Biochemist: The target is a response regulator from Rhodospirillales: MIDAPVKRVLVIDDDQGFRDFARDAALSQGWAVETAANGQGGCTAFTRFKPDVVVLDIVMPEMDGFEVLRWFAQSGAVAKFIVLTGYNPDYANAAEKLGGAMGLNQVQMLTKPVRLATLVAAIAG

The starting nanobody, numbered sequentially along its chain, is: DVQLVESGGGLVQPGGSLRLSCAASGRTIEFDSMGWFRQAPGKAREFVVAINLVGETHDAVSLEGRFTISRDNAKNTVYLQINSLRPEDTAVYYCASRFGQRNEYGTSESDYDYWGQGTLVTVSS

Here is the predicted structure of the unmutated complex.
């Protein structure tokens, strides 16, 4: 019996409620999951955990998700990025433009609040 | 690394208007939050006005809306429009930048990473 590699998901969000929600969603799908409460923890976890998918909140009270996204791009990260935004579409447009300008090749934007099925589908895709 | 150069200062009459420019080089400021500060003789440098990467602005309430920031990303430049000039507006005016956006506008010097050399505005008495 050969086990297929499981999807590895890193969730970077300063809201514990969302981290718990996303962890539960990933575990329900049989995925490996790590969470980080801030950008520094996220960058450290990326290097150690080597995720296939990064779920990143672009607006965090104490650290800007734009800075985190730039860090990933500058470090040559290879992963799918699911970027979560609030209701203002201008931030989503800015994040997508930054990702493209800096060479991130898989960036998908989602608006919070996000439904379980939507998050799972984005990670799976 | 970004370099910021302010220009447009000079001697003006009370009640007049002046437009300052802050030209950026070294990289685009398209994804930066930008601010203007000023330092009157013998005083601490104080916040004037800021603009985020999506064009939202915040100004010091004490300045009564007389100071307006704008950005022109195509020219990699931000502007400060100063109206109804008063003798107490005499100061060196500084442009400052920080990559990205936090959930609050930066009203403190420590919120910004890069600073210009300043341009002197003198309002005759």
């Amino acid at each position: 019996m050969i086990d297929a590699p499981v999807k590895r998901v890193l969730v970077i969000d300063d809201d514990q409620g969302f981290r718990d929600f996303a962890r539960d969603a990933a575990l329900s799908q049989g995925w490996a999951v790590e969470t980080a409460a801030n950008g520094q923890g996220g960058c450290t976890a990326f290097t150690r955990f080597k995720p296939d998918v990064v779920v990143l909140d672009i607006v965090m009270p104490e650290m800007d998700g734009f800075e985190v996204l730039r860090w990933f791009a500058q470090s040559g990260a290879v992963a799918k990025f699911i970027v979560l935004t609030g209701y203002n579409p201008d931030y989503a447009n800015a994040a997508e433009k930054l990702g493209g300008a800096m060479g991130l090749n898989q960036v998908q934007m989602l608006t919070k609040p996000v439904r379980l099925a939507t998050l799972v589908a984005a990670i799976a895709g | 690394d970004v370099q910021l150069v302010e220009s447009g200062g000079g001697l003006v009459q009370p009640g007049g208007s002046l437009r300052l420019s802050c030209a950026a080089s070294g990289r685009t400021i398209e994804f930066d939050s930008m601010g203007w500060f000023r330092q009157a003789p013998g005083k601490a440098r104080e916040f004037v006005v800021a603009i985020n990467l999506v064009g939202e602005t915040h100004d010091a309430v004490s300045l009564e809306g007389r100071f307006t920031i704008s950005r022109d990303n195509a020219k990699n430049t931000v502007y400060l429009q100063i109206n109804s000039l008063r003798p107490e507006d005499t100061a060196v005016y500084y442009c400052a930048s920080r990559f990205g956006q936090r959930n609050e506008y930066g009203t403190s010097e420590s919120d910004y990473d890069y600073w210009g050399q300043g341009t002197l505005v003198t309002v005759s008495s």

Structural biologist: Every structure and binding effect discussed here comes from computation rather than measurement.

Biochemist: What do Q101L, R102N and E104L in the binder's CDR3 do?

Structural biologist: They are predicted to strengthen binding, and this design becomes the current lead. Binder Q101 rests against target Y91 and makes a backbone hydrogen bond to target D64. Leucine keeps both and adds packing against target V59, D64 and F66, plausibly suiting this largely hydrophobic patch better than a polar amide. Binder N102 loses the arginine's faint contact with target E62 and D64, and position 104 has no lasting contact either way. L101 is the likeliest contributor, but it isn't tested alone.

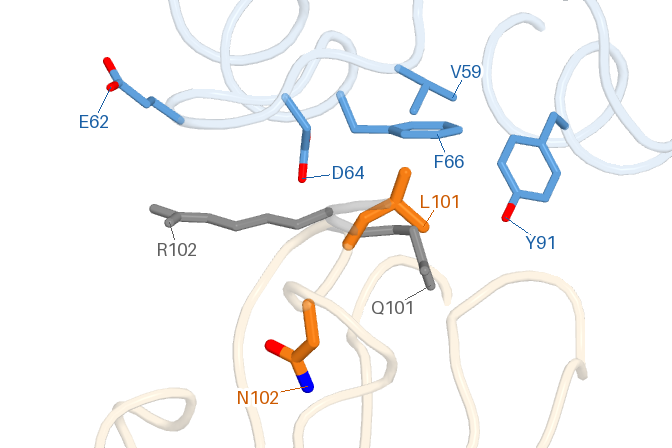
Q101L and R102N near target V59, E62, D64, F66 and Y91, with old side chains gray, new ones orange and target residues blue. Only one of the repeated predictions is pictured each time, with dashes for its possible hydrogen bonds; only those that persist from model to model count as bonds in the text.

Biochemist: Building on that, what about V54L, F99Q and L101W?

Structural biologist: The calculation strongly disfavors them and finds no reliable binding pose. In the current lead, V54 in CDR2 lies against target D90 and Y91, while F99 in CDR3 nestles among the target's helical residues F66, E67, R70 and L98. Glutamine removes that aromatic ring, and the two larger side chains may crowd target Y91.

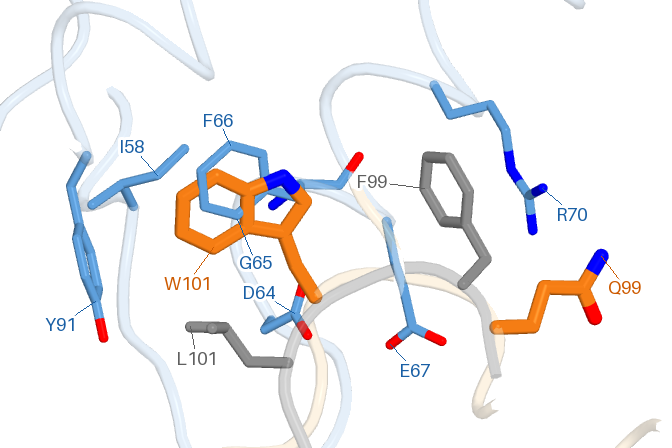
L101W and F99Q on the earlier design's pose, near target D64, F66, E67, R70 and Y91.

Biochemist: And S110E alone, in CDR3?

Structural biologist: Predicted binding is essentially unchanged, so the edit isn't kept. Neither serine nor glutamate makes lasting contact with the target.

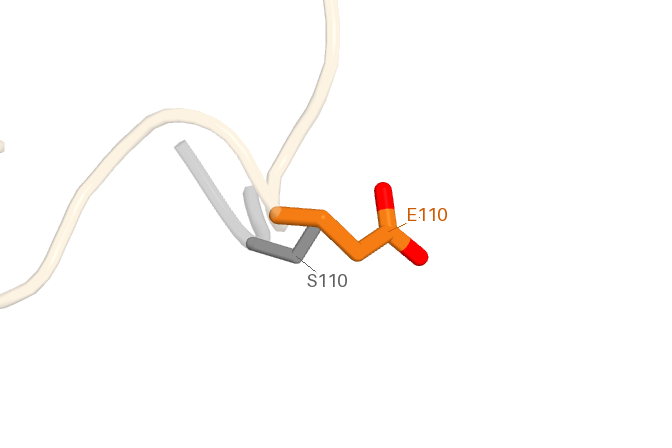
S110E, with no target residue close enough to be drawn.

Biochemist: How do E56Q, F99Q, G100Q and L101V fare?

Structural biologist: That design underperforms badly in silico, and its placement is uncertain. The current lead's E56, in CDR2, hydrogen-bonds to target Y91, and its G100 grazes target D64 and F66. A side chain at 100 may not fit, valine shortens the reach of 101, and the F99 ring is gone again. Any of these could matter.

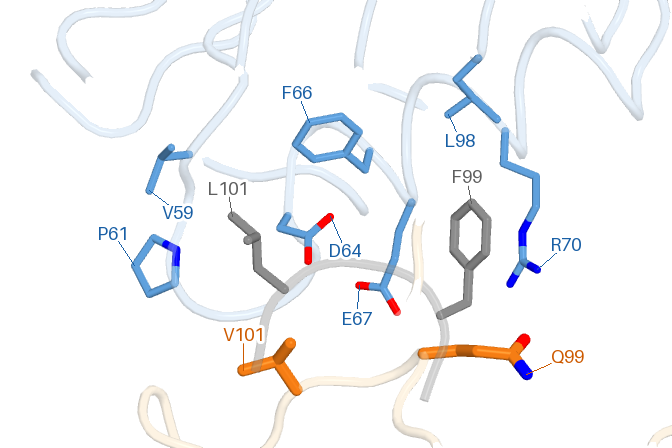
L101V and F99Q on the earlier design's pose, near target V59, D64, F66, R70 and L98.

Biochemist: What happens with E30R, V54P and F99L?

Structural biologist: They are predicted to weaken binding greatly, leaving no dependable pose. Binder E30, in CDR1, forms a salt bridge with target K97, so arginine would replace attraction with like charges. Proline may distort CDR2, and leucine lacks the flat face of F99. Their effects can't be separated here.

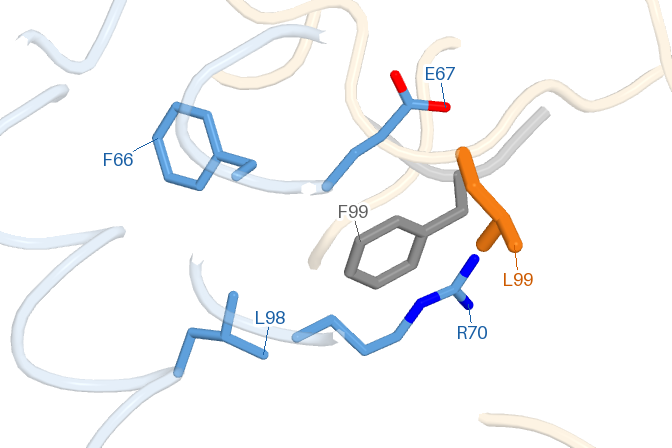
F99L on the earlier design's pose, near target F66, E67, R70 and L98.

Biochemist: What about N52S, V54F, E56K and L101F?

Structural biologist: This set is heavily disfavored by the calculation, with no convincing complex. All four original residues meet target Y91: binder N52 and E56 through hydrogen bonds, V54 and L101 through packing. Changing both polar partners while adding two bulky rings probably spoils the fit around that tyrosine.

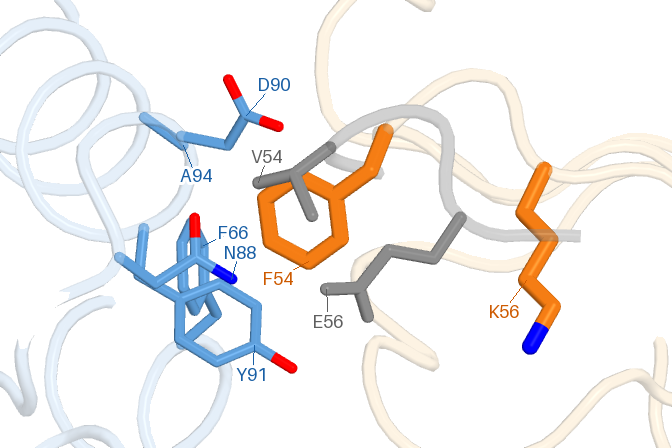
V54F and E56K near target F66, N88, D90, Y91 and A94.

Biochemist: And F99Y by itself?

Structural biologist: It underperforms by a wide margin in silico, and the binder can't be placed reliably. Tyrosine adds only a hydroxyl to the ring that sits among target F66, E67, R70 and L98. My inference is that this niche has little room for the group, or can't repay the cost of stripping away its water.

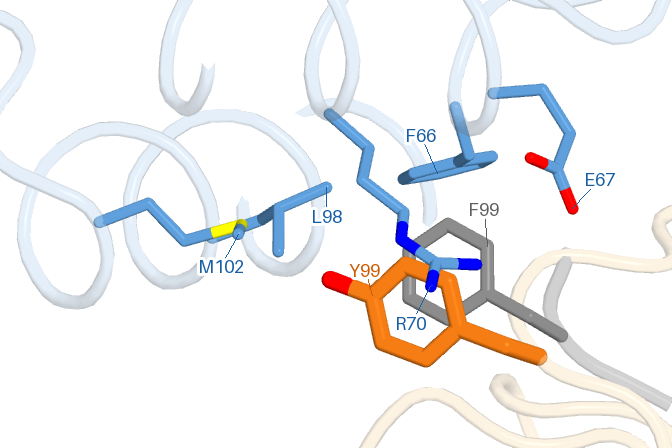
F99Y near target F66, E67, R70, L98 and M102.

Biochemist: What comes of L53F, V54F, F99Q and S108R?

Structural biologist: Binding is predicted to weaken sharply, with no trustworthy pose. Binder L53, in CDR2, leans on target F66, whereas S108, in CDR3, has no regular partner. Adjacent phenylalanines at 53 and 54 may be too bulky, though losing the F99 ring could be enough.

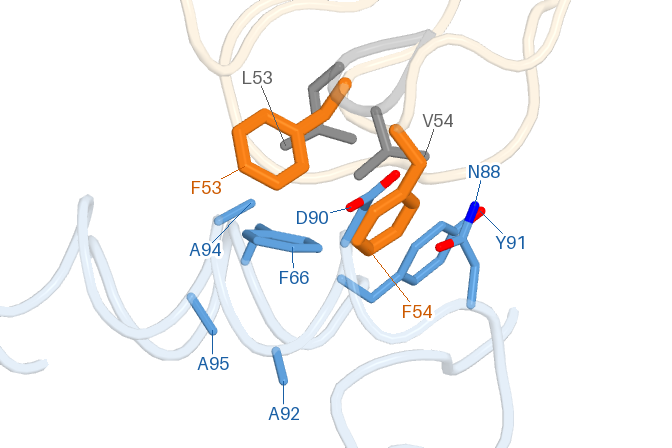
V54F and L53F on the earlier design's pose, near target F66, D90, Y91 and A94.

Biochemist: How about L53F, R98G and L101Y?

Structural biologist: The calculation strongly disfavors this design and leaves its orientation unresolved. In the current lead, R98 in CDR3 forms salt bridges with target D64 and E67. Glycine removes that charge and may loosen the loop, while the new rings at 53 and 101 could crowd target F66.

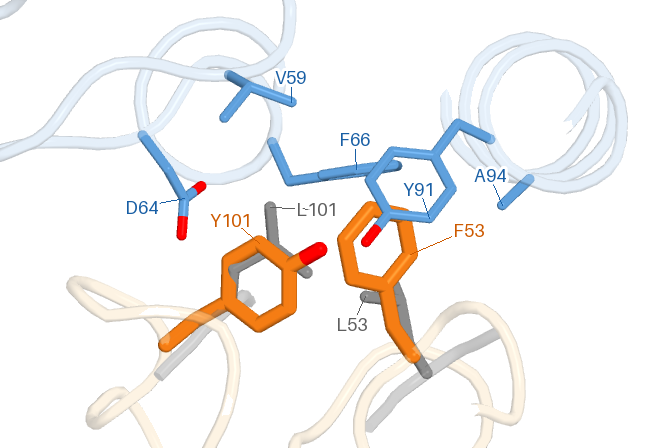
L101Y and L53F on the earlier design's pose, near target V59, D64, F66, Y91 and A94.

Biochemist: What does L53A do alone?

Structural biologist: It is predicted to weaken binding severely, and no clear pose emerges. Alanine is probably too short to cover target F66 as leucine does. Because this is a single edit, it shows how much the modelled interface depends on that modest-looking side chain.

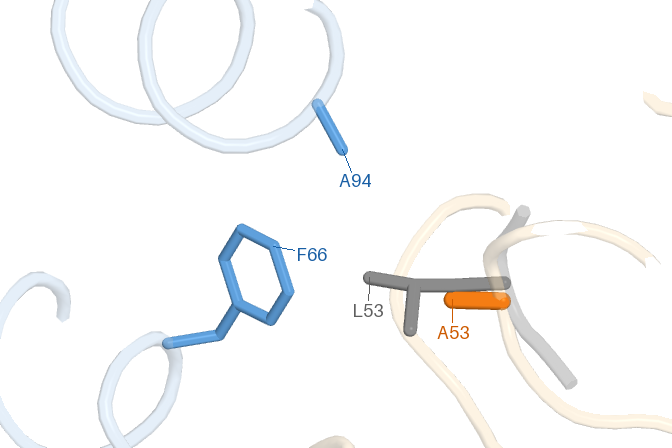
L53A near target F66 and A94.

Biochemist: And L101I alone?

Structural biologist: It outperforms the current lead in silico and takes its place. Isoleucine retains the packing against target V59, D64, F66 and Y91 and the backbone hydrogen bond to D64, and it also reaches target I58. The side chain has the same size but branches closer to the backbone, which seems to fit this patch more snugly.

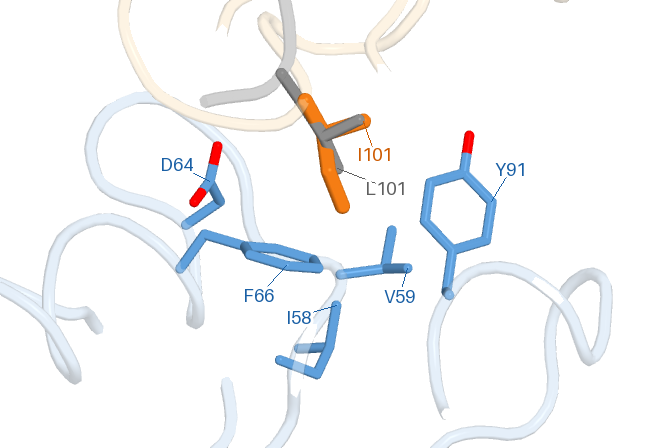
L101I near target I58, V59, D64, F66 and Y91.

Biochemist: With I101 in place, what about R27H, E30V, L53M and F99L?

Structural biologist: They are strongly disfavored by the calculation, which gives no credible pose. Histidine might ease repulsion between R27, in CDR1, and target R70. However, valine can't form the salt bridge to target K97, and the edits at 53 and 99 both reshape the packing around target F66.

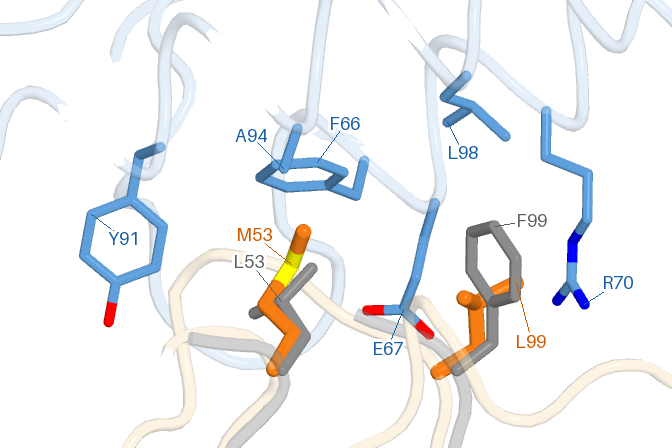
F99L and L53M on the earlier design's pose, near target F66, E67, R70, Y91 and L98.

Biochemist: How do E30D, F31G, G100D and N103G turn out?

Structural biologist: The design underperforms severely in silico, without a well-defined complex. Binder F31, in CDR1, lies against target K97 and L98, and glycine erases that surface. Aspartate at 30 may fall short of K97, while at 100 it brings negative charge near target D64. Binder N103 only brushes target M60, P61 and E62, so it has less contact to lose.

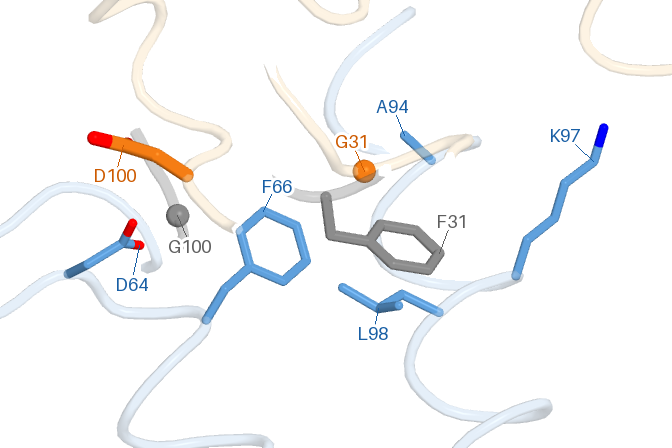
F31G and G100D near target D64, F66, A94, K97 and L98.

Biochemist: What about F99L on its own?

Structural biologist: That edit alone is predicted to weaken binding greatly, and the pose becomes uncertain. Leucine is hydrophobic, but apparently can't replace a broad, flat ring against target F66, E67, R70 and L98. Together with F99Y, this suggests that the site selects for phenylalanine's particular shape.

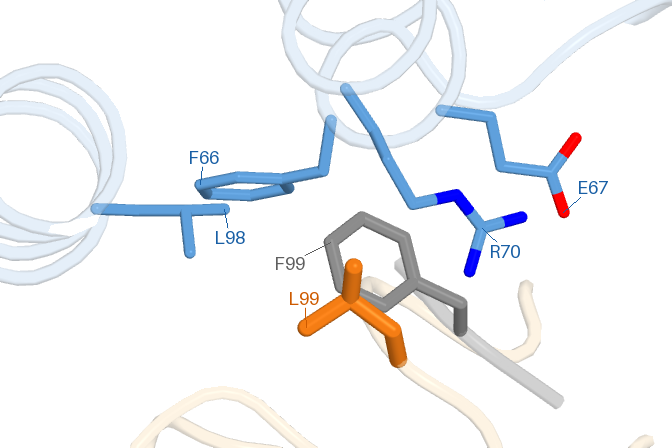
F99L near target F66, E67, R70 and L98.

Biochemist: And R27Q?

Structural biologist: It performs about level with the current lead in silico and isn't carried forward. Glutamine removes the positive charge near target R70 but gains no stable contact. Perhaps that repulsion costs little because flexible arginines can move apart.

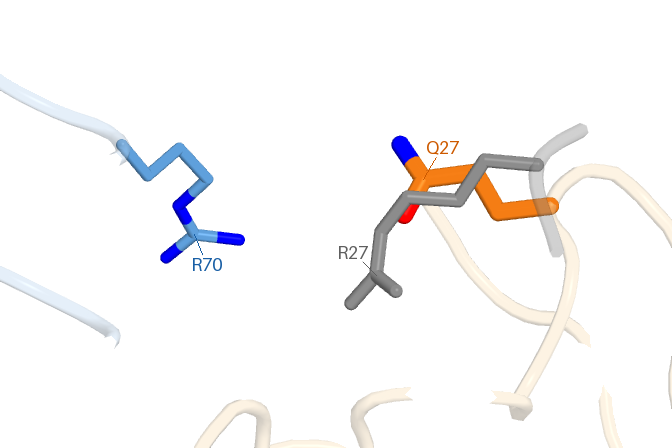
R27Q near target R70.

Biochemist: What follows from I29L, I101L and S108R?

Structural biologist: The calculation disfavors them, though less dramatically than the earlier setbacks. Returning to leucine gives up target I58, and the hydrogen bond from binder N52 to target Y91 also disappears. Binder positions 29, in CDR1, and 108 have no persistent contact before or after. The lost interactions may contribute, but they don't establish the cause.

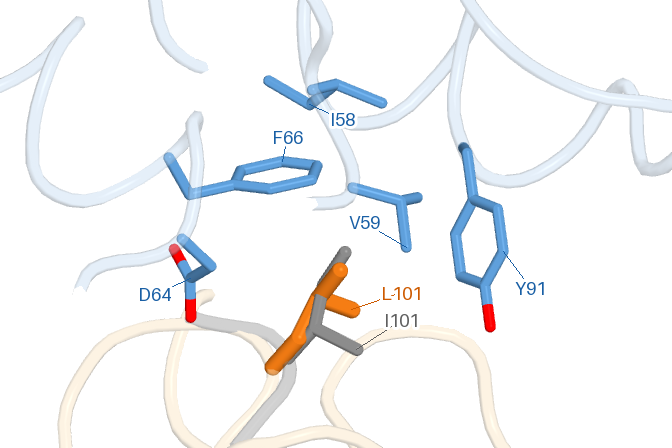
I101L near target I58, V59, D64, F66 and Y91.

Biochemist: And I101L with L104E, Y105R and S110E, all in CDR3?

Structural biologist: This combination is predicted to strengthen binding and becomes the current lead. It too loses the contact with target I58 and the hydrogen bond from binder N52, so neither loss is decisive by itself. Binder L104 only skims target Y91, and E104, R105 and E110 make no sustained target contact. The contacts don't explain the gain. A change in the loop's shape or charge is possible, but no single edit can take the credit.

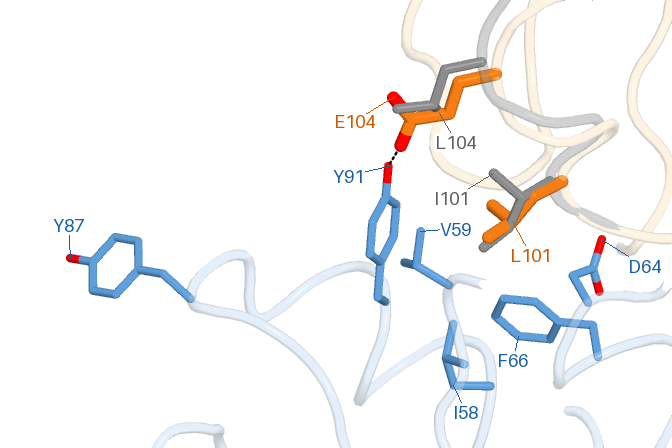
I101L and L104E near target I58, V59, D64, F66, Y87 and Y91.

Biochemist: From there, what do E30D, R98K and F99Y do?

Structural biologist: They underperform heavily in silico, although each looks conservative. The shorter D30 loses the salt bridge to target K97. Binder K98 still pairs with target E67 but lacks the arginine's hydrogen bond to the backbone of target E62. Binder Y99 stays against target E67 and R70 while losing F66 and L98, its hydrophobic partners. That agrees with the result for F99Y alone, though all three edits may contribute.

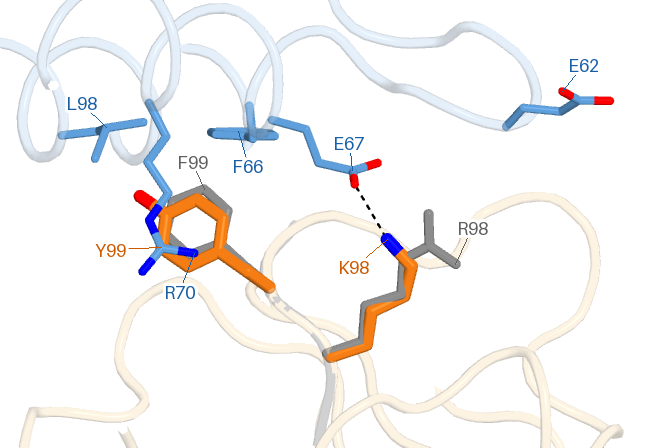
F99Y and R98K near target E62, F66, E67, R70 and L98.

Biochemist: Which design comes out best overall?

Structural biologist: The current lead, which far outperforms the start in silico and has a confidently predicted interface. Its net edits are Q101L, R102N, Y105R and S110E, with position 104 back at glutamate. Its sequence is: DVQLVESGGGLVQPGGSLRLSCAASGRTIEFDSMGWFRQAPGKAREFVVAINLVGETHDAVSLEGRFTISRDNAKNTVYLQINSLRPEDTAVYYCASRFGLNNERGTSEEDYDYWGQGTLVTVSS

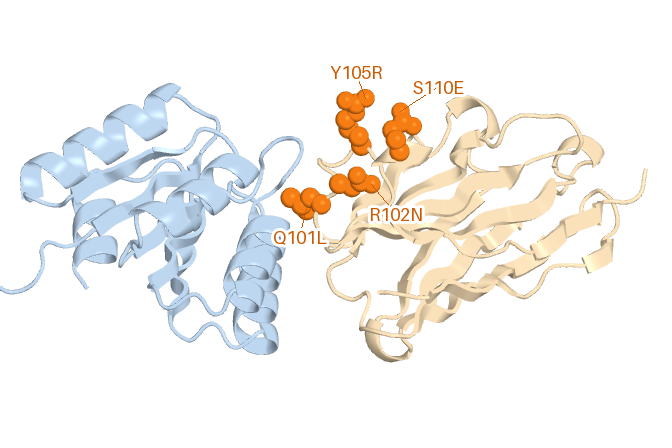
The whole final complex, with the target pale blue, the binder pale orange and side chains that differ from the start as orange spheres.

Biochemist: So what does this target want from a binder?

Structural biologist: The predictions favor closely fitted hydrophobic side chains around target F66 and Y91. Single edits give the clearest evidence: phenylalanine at binder position 99, leucine over alanine at 53, and a branched aliphatic residue at 101. Isoleucine wins the direct comparison there, although the best design carries leucine.

Around that core, the favored designs pair binder E30 with target K97, binder R98 with target E67, and binder E56 with target Y91. They also keep the aromatic F31 against target K97 and L98, and the compact V54 against target D90 and Y91. Those positions change only in combinations, so their individual importance is less certain.

The calculations argue against replacing F99, even with tyrosine or leucine, and against trimming L53. More tentatively, they disfavor bulky rings at 53, 54 or 101, side chains at G100, and edits that break the flanking salt bridges.